Designing an antibody Fv against a carboxymuconolactone decarboxylase-like protein

The target was a bacterial protein containing a carboxymuconolactone decarboxylase-like domain. Its site was a mostly helical surface, rich in charged side chains.

Target sequence: MDERMKELFAIGASAAVNCHPCIEHHLAECDRLGIDRAQVKAAAEVGLMVNRGAAAKTRDKLDALLGKAESRTGGASSCGCSS

Starting Fv: VH: EVQLQESGPSLVKPSQTLSLTCSVTGDSVSTRLWSWIRKFPGNKLEYMGYIYFHGDTVYHPSLKSRISITRDTSKNQYYLQLNSVTTEDTATYYCARGGFEYWGQGTSVTVSS VL: DIVLTQSPATLSVTPGDSVSLSCRASQSVYNNLHWYQQKSHESPRLLIKYTSELLSGIPSRFSGSGSGTDFTLSINSVETEDFGMYFCQQNGKEPETFGGGTKLEIK

Here is the predicted structure of the unmutated complex.
């Protein structure tokens, strides 16, 4: 696989799993390989999209198991999820 | 349009420290990767090292003991320091972004008594 | 360090000739091999990246080929503005290295 392609996938994966050290490492490699920053941004946005979907599914799972609290504020805001 | 411009002395005495500045416009030195390259008499090119956006540096192994690359983000400049120079350090020095497409015009440095 | 060996050191040609410049790597760099042109008193100019990807604004008479350890820059029908130094460069393994260059000169 082309090294540029590998690094773009790695940026997307790193963003999807919230690995900040991974993001820094692979962004540095993208710069060394001369990858256009617009492409790096696009790859990161794909990873963030996957992350948002996973977070939403985690919330759905928790609501299903624990019951959905309509205006729960027990010292914190409601279910705290916003996109 | 990114522009890089080298500046510094054209003559340095042996055993002294060579200090060069790269002034950058059209981009920030706090982003991307910024490098120093030199061309010796006889047309040989050498990557000396680079500084990453997070401030870490990578140096050519043969230069590790005497090279330093730093930056000043408020001035949008980055710097080369090369300690203990000899006549073998006589070269044209270039700054570059990422090592590919954006090069400065180069500055000629002679190391001589 | 990966050593890039360019040959020939000097290539003397007449405008209109077609030429091939060689770059050999001491170990595989996959496709991470790039070609620069440098004319007198100018900075190096990137012609081809990643073996064969021609940069925008570079004439189509330039092409690159090869893989692994053996790479070629080809110039089909050399023009007078093409004379100068040609360097290969690898970024597959740190430290990044350059070849020793080929001088293309008028016969």

All structures and binding effects here were computed, and none was tested by experiment. Binder residues carry H: for the heavy chain or L: for the light chain, target residues have no prefix, and numbering is sequential along each chain. Each step was built on and compared with the best design so far, called the reference.

Step 1 introduced H:Y50Q/H:F53N/L:N31K, and the predicted verdict for binding was severe impairment. H:Phe53 had rested against Glu24, Leu27 and Ala28, L:Asn31 had hydrogen-bonded to Asp2, and H:Tyr50 had grazed Arg32. The variant could not be placed reliably, so its contacts were unknown.

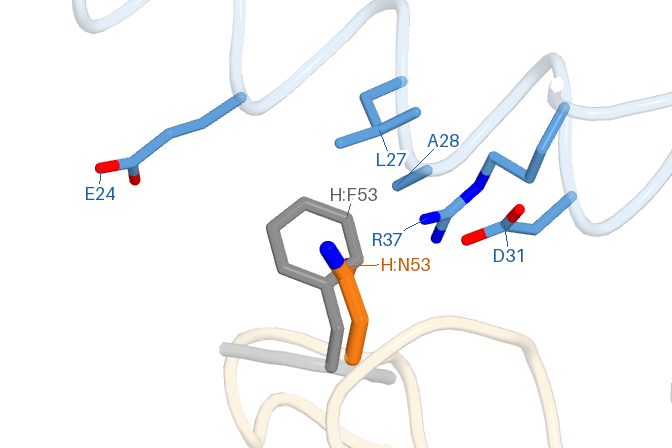
H:F53N overlaid on the earlier pose, with the old side chain gray, the new one orange, and target Glu24, Leu27 and Ala28 among the residues in blue. Each close-up shows one of several predicted models, with close polar atoms joined by dashes; the text counts only contacts that most of the models share.

In step 2, L:E94I shifted predicted binding favorably. The glutamate had formed a salt bridge with Arg32 but also lay near the like-charged Glu29. Isoleucine kept only the packing against Arg32, suggesting that relief from repulsion outweighed the lost bridge. This design became the reference.

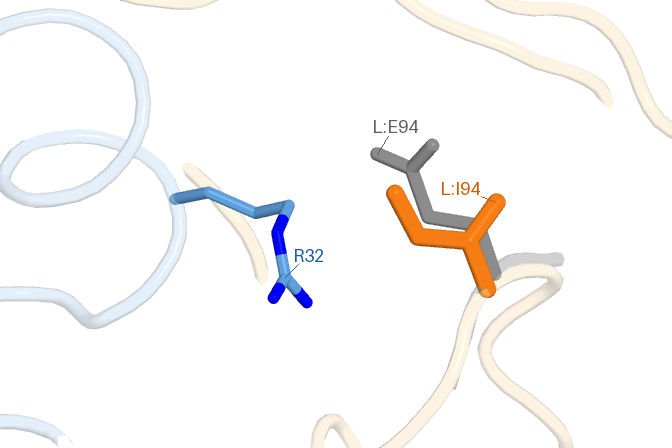
L:E94I beside target Arg32.

In step 3, H:E101D/L:Y30S/L:E96G greatly reduced modeled binding. Glycine removed the carboxylate that paired L:Glu96 with Arg32, and serine removed the ring that L:Tyr30 had laid against Met1. H:Glu101 had no lasting contact. The salt bridge was a plausible loss, but no dependable pose emerged to check this.

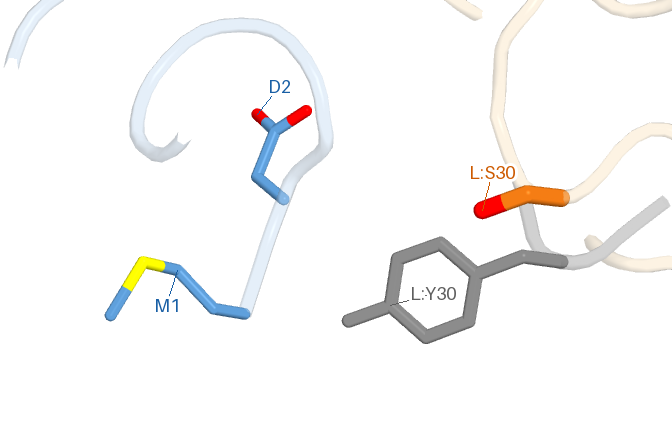
L:Y30S with target Met1 and Asp2.

With H:Y52T/L:G92L in step 4, the binder's predicted hold tightened greatly. Threonine still packed against Ala28, as tyrosine had, while leucine reached Glu3 from a previously unengaged position. H:Leu33 gained a backbone hydrogen bond to Asp31, although H:Phe100 left target Leu33 and L:Tyr30 left Met1. The smaller H:Thr52 may have let the helix settle closer, but neither mutation was tested alone. Both were carried forward.

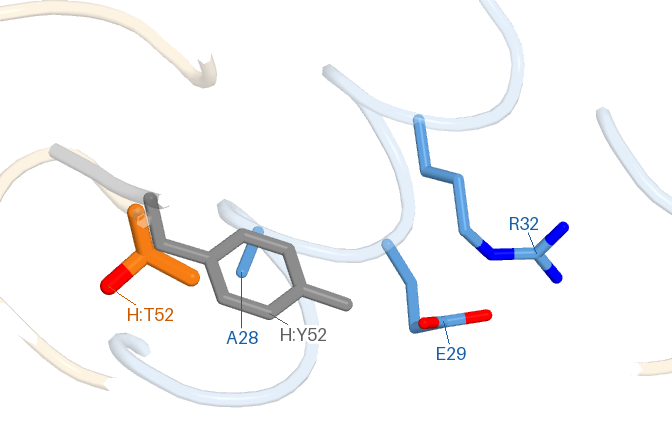
H:Y52T with target Ala28, Glu29 and Arg32.

Once H:H54Y/L:I94P/L:E96H was made in step 5, the computed interaction was badly undermined. H:His54 had touched Glu24, while L:Ile94 and L:Glu96 had held Arg32 through packing and charge, respectively. Disturbing both partners of that arginine was probably costly, though the variant's placement was too uncertain to tell.

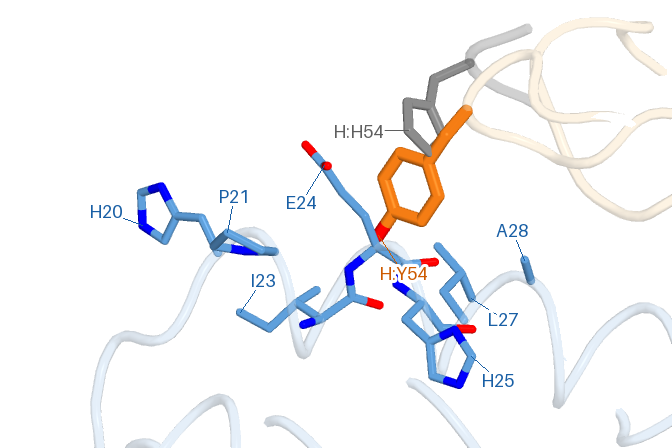
H:H54Y overlaid on the earlier pose, near target Glu24, His25 and Leu27.

Step 6 introduced H:F53P/H:H54A/H:D56K, and the prediction was improved binding. Proline retained the phenylalanine's contacts with Leu27 and Ala28 but not Glu24, which alanine touched as histidine had. Position H:56 stayed uninvolved. Elsewhere, H:Leu33 gained packing against Ala28, and L:Glu96 against Arg32. A compact CDR-H2 seemed to suit the helix, and all three mutations entered the reference.

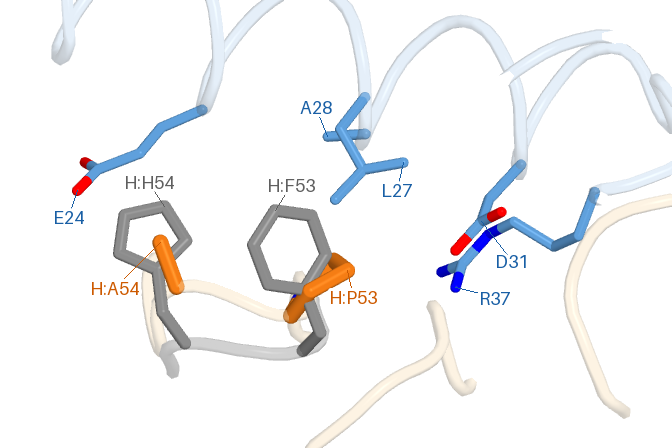
H:F53P/H:H54A with target Glu24, Leu27 and Ala28.

Placed in the reference at step 7, H:T52S/L:E96Y shifted modeled binding very unfavorably. Serine, lacking threonine's methyl group, only brushed Ala28. Tyrosine still packed against Arg32 but offered a hydrogen bond in place of the salt bridge, and L:Ile94 lost its contact with that arginine. A neutral partner may have served Arg32 less well, although the thinner packing could also have contributed.

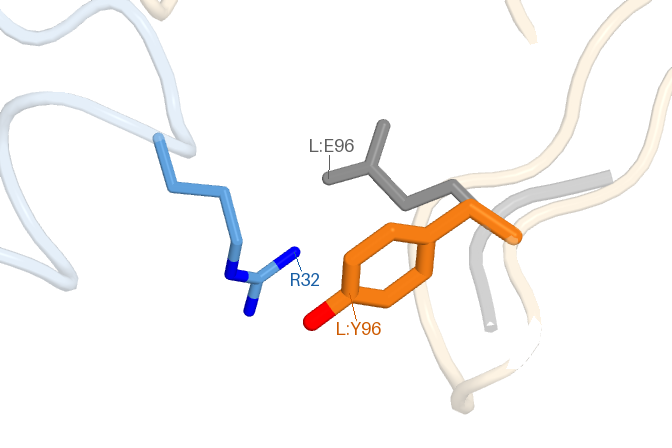
L:E96Y beside target Arg32.

In step 8, H:V58Y/H:E101K/L:L54R did not appreciably alter predicted binding. None of these positions engaged the target steadily before or after, which probably explained why even a charge reversal was tolerated. The reference was retained.

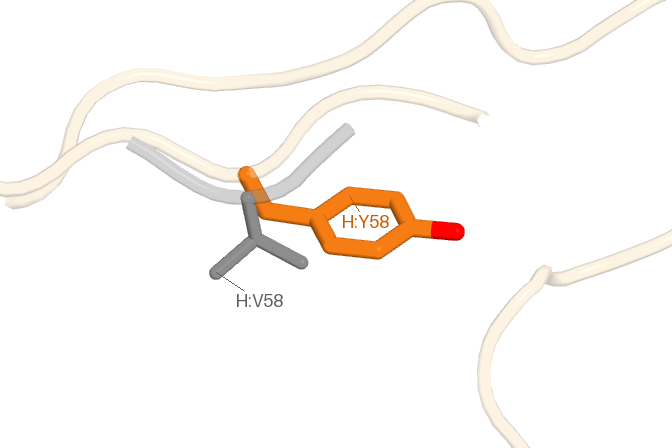
H:V58Y, with no target residue near enough to draw.

With H:T52Y/H:G99S/L:Y30D in step 9, the modeled hold loosened. In CDR-H3, H:Gly99 had made a backbone-to-backbone hydrogen bond with Asp31, whereas serine bonded to the backbone of target Arg32. L:Asp30 put a negative charge near Glu3, where tyrosine had made no steady contact, and H:Tyr52 kept the packing against Ala28. H:Arg32 gained a salt bridge to Asp31 and H:Phe100 met Gly34, but H:Leu33 left target Arg32 and H:Pro53 left Leu27. Either the rearrangement or the repulsion could have been responsible.

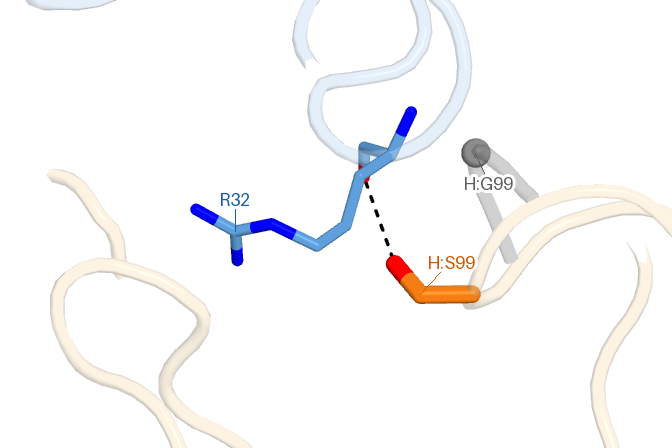
H:G99S near target Arg32, with the old binder overlaid on the new pose.

Once H:Y50D/H:G99E/H:F100H was made in step 10, the predicted interaction was severely weakened. H:Tyr50 had leaned on target Arg32 and H:Gly99 had bonded to Asp31, while H:Phe100 had no stable contact. Glutamate might have crowded or repelled Asp31, but without a trustworthy pose this remained conjecture.

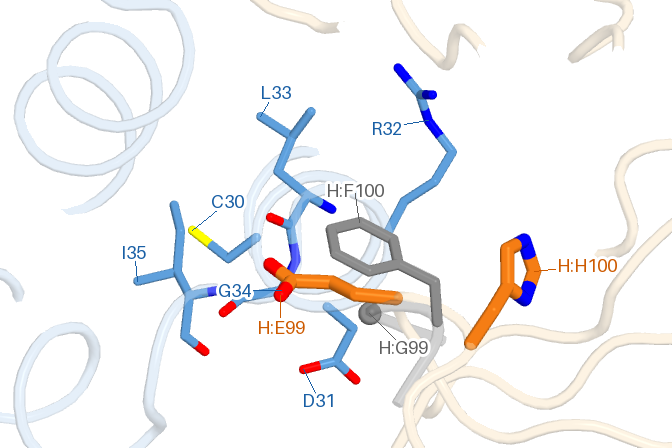
H:G99E/H:F100H overlaid on the earlier pose, with target residues Cys30 through Ile35.

Step 11 introduced H:V58Y alone, and the computed verdict was essentially no change in binding. Neither valine nor the larger tyrosine made lasting contact with the target, consistent with step 8. The mutation was not kept.

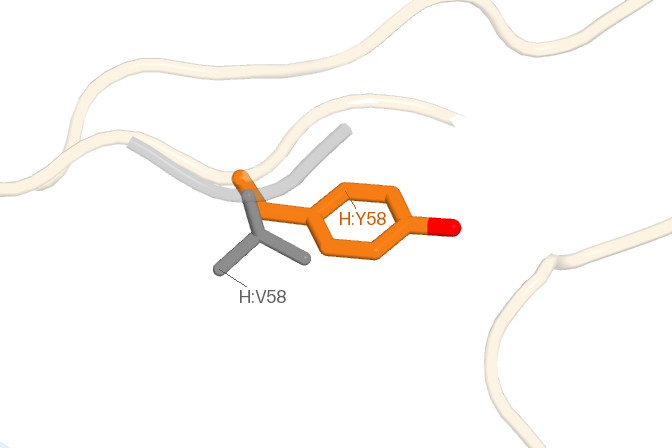
H:V58Y, with the target too distant to appear.

In step 12, H:G99P/L:I94M shifted predicted binding unfavorably. Proline, which has no amide hydrogen and restricts the backbone, touched Gly34 but lost glycine's bond to Asp31. The flexible methionine only skimmed target Arg32, where isoleucine had packed. Either loss could have mattered.

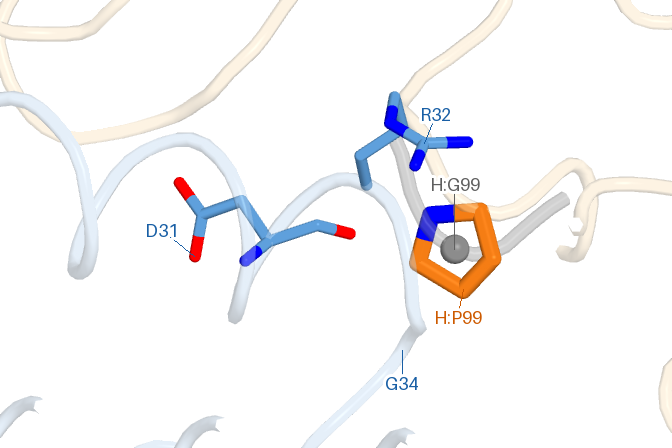
H:G99P with target Asp31, Arg32 and Gly34.

In step 13, H:R32Q/H:G98S sharply reduced computed binding. H:Arg32 had packed against Arg37 despite their like charges, whereas glutamine scarcely reached Arg37 or Asp31. Serine pressed against Asp31, which glycine had only grazed. The backbone bonds from H:Leu33 and H:Gly99 to Asp31 disappeared, as did the contact of H:Pro53 with Ala28, suggesting that the helix had been nudged from its seat.

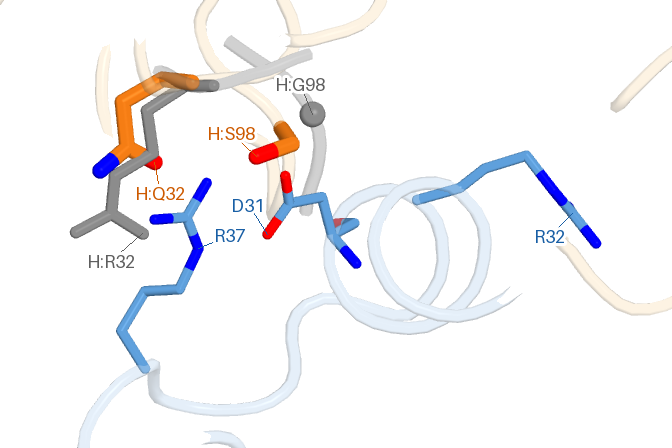
H:R32Q/H:G98S with target Asp31, Arg32 and Arg37.

With H:R32Y/H:G99R/L:N31S in step 14, the predicted hold loosened greatly. Tyrosine kept the packing against Arg37 and added Asp31. H:Arg99 lay against target Leu33 and Gly34 but lacked the backbone bond to Asp31, and the shorter L:Ser31 lost the hydrogen bond to Asp2. H:Pro53 also left Ala28. The new packing apparently could not make up for these losses.

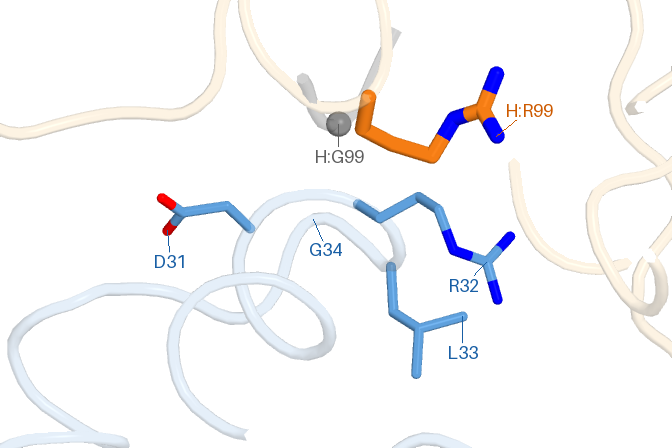
H:G99R with target Asp31, Arg32, Leu33 and Gly34.

Once L:Y50Q was made in step 15, the modeled interaction was weakened. This CDR-L2 tyrosine had packed against Arg4 while hydrogen-bonding to the backbone of target Leu33. Glutamine kept only the packing, so this single mutation pointed to the value of a rigid ring carrying a hydroxyl out to the target's backbone.

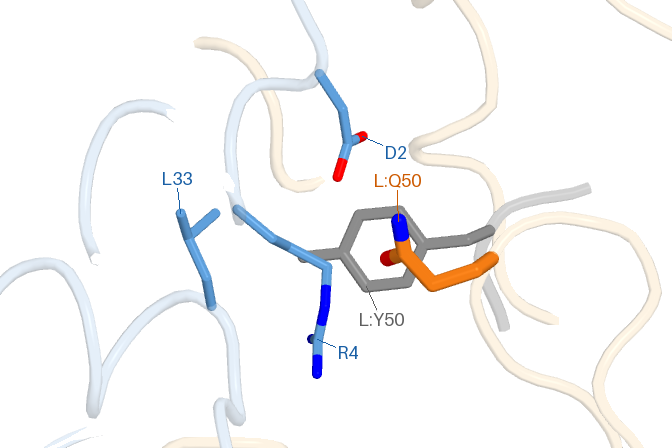
L:Y50Q with target Asp2, Arg4 and Leu33.

Step 16 introduced L:Y50S/L:N91D, and the prediction was heavily impaired binding. Serine lost the bond to target Leu33 and most contact with Arg4. Aspartate kept asparagine's backbone bond to target Arg32, touched Leu33, and took over the salt bridge to Arg4 from L:Glu53. L:Asn32 and L:His34 gained hydrogen bonds to Arg4, and H:Gly99 to the backbone of target Arg32. These additions did not compensate, perhaps because polar groups must shed water to pair.

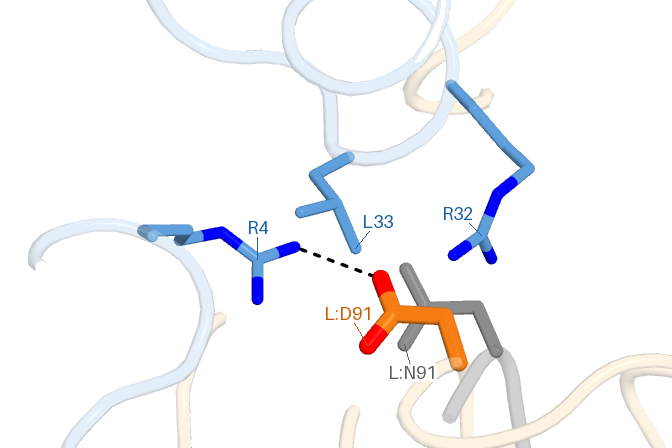
L:N91D with target Arg4, Arg32 and Leu33.

Placed in the reference at step 17, L:Y50K shifted expected binding unfavorably. Lysine exchanged the tyrosine's contacts for a salt bridge with Asp2, while L:Asn31 lost its bond to Asp2 and L:Glu53 its bridge to Arg4. The new charge seemed to compete with an existing network.

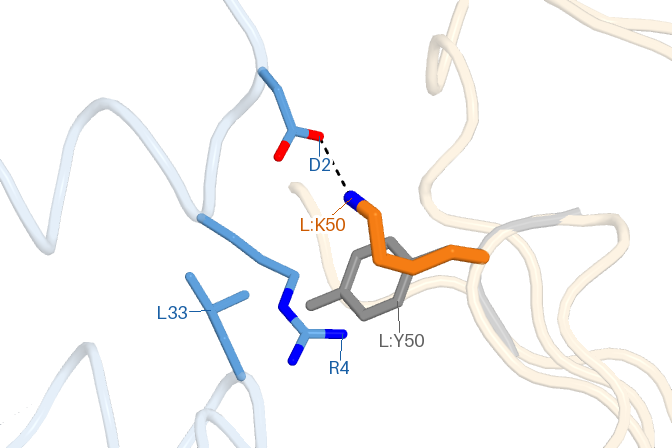
L:Y50K with target Asp2, Arg4 and Leu33.

The best design overall came from step 6 and was predicted to bind far better than the start. It carried H:Y52T/H:F53P/H:H54A/H:D56K and L:G92L/L:E94I.

Final Fv: VH: EVQLQESGPSLVKPSQTLSLTCSVTGDSVSTRLWSWIRKFPGNKLEYMGYITPAGKTVYHPSLKSRISITRDTSKNQYYLQLNSVTTEDTATYYCARGGFEYWGQGTSVTVSS VL: DIVLTQSPATLSVTPGDSVSLSCRASQSVYNNLHWYQQKSHESPRLLIKYTSELLSGIPSRFSGSGSGTDFTLSINSVETEDFGMYFCQQNLKIPETFGGGTKLEIK

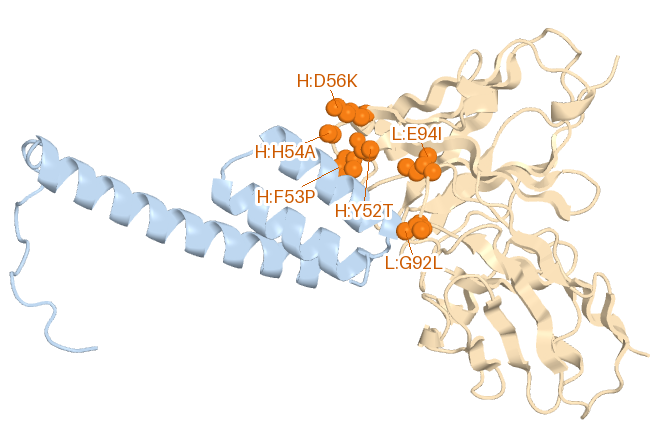
The final complex, with the target pale blue, the binder pale orange, and side chains that differ from the start as orange spheres.

The predictions favored surrounding target Arg32 with a negative charge at L:Glu96, a backbone bond from L:Asn91, and packing from L:Ile94, H:Leu33 and H:Tyr50. Along Glu24, Leu27 and Ala28 they favored the compact H:Thr52, H:Pro53 and H:Ala54, and beside Glu3 a leucine at L:92, although these arrived only in combinations. Asp31 was held through the backbones of H:Leu33 and H:Gly99, with H:Arg32 against nearby Arg37. The clearest single preference was for tyrosine at L:50, spanning Arg4 and target Leu33, accompanied by L:Asn31 on Asp2 and L:Glu53 on Arg4.

The predictions argued against an acid near Glu29 and against trading established contacts for new salt bridges. Every variant that replaced L:Glu96, H:Gly98 or H:Gly99 also fared worse, always alongside other mutations, so keeping that charge and those glycines was the favored course.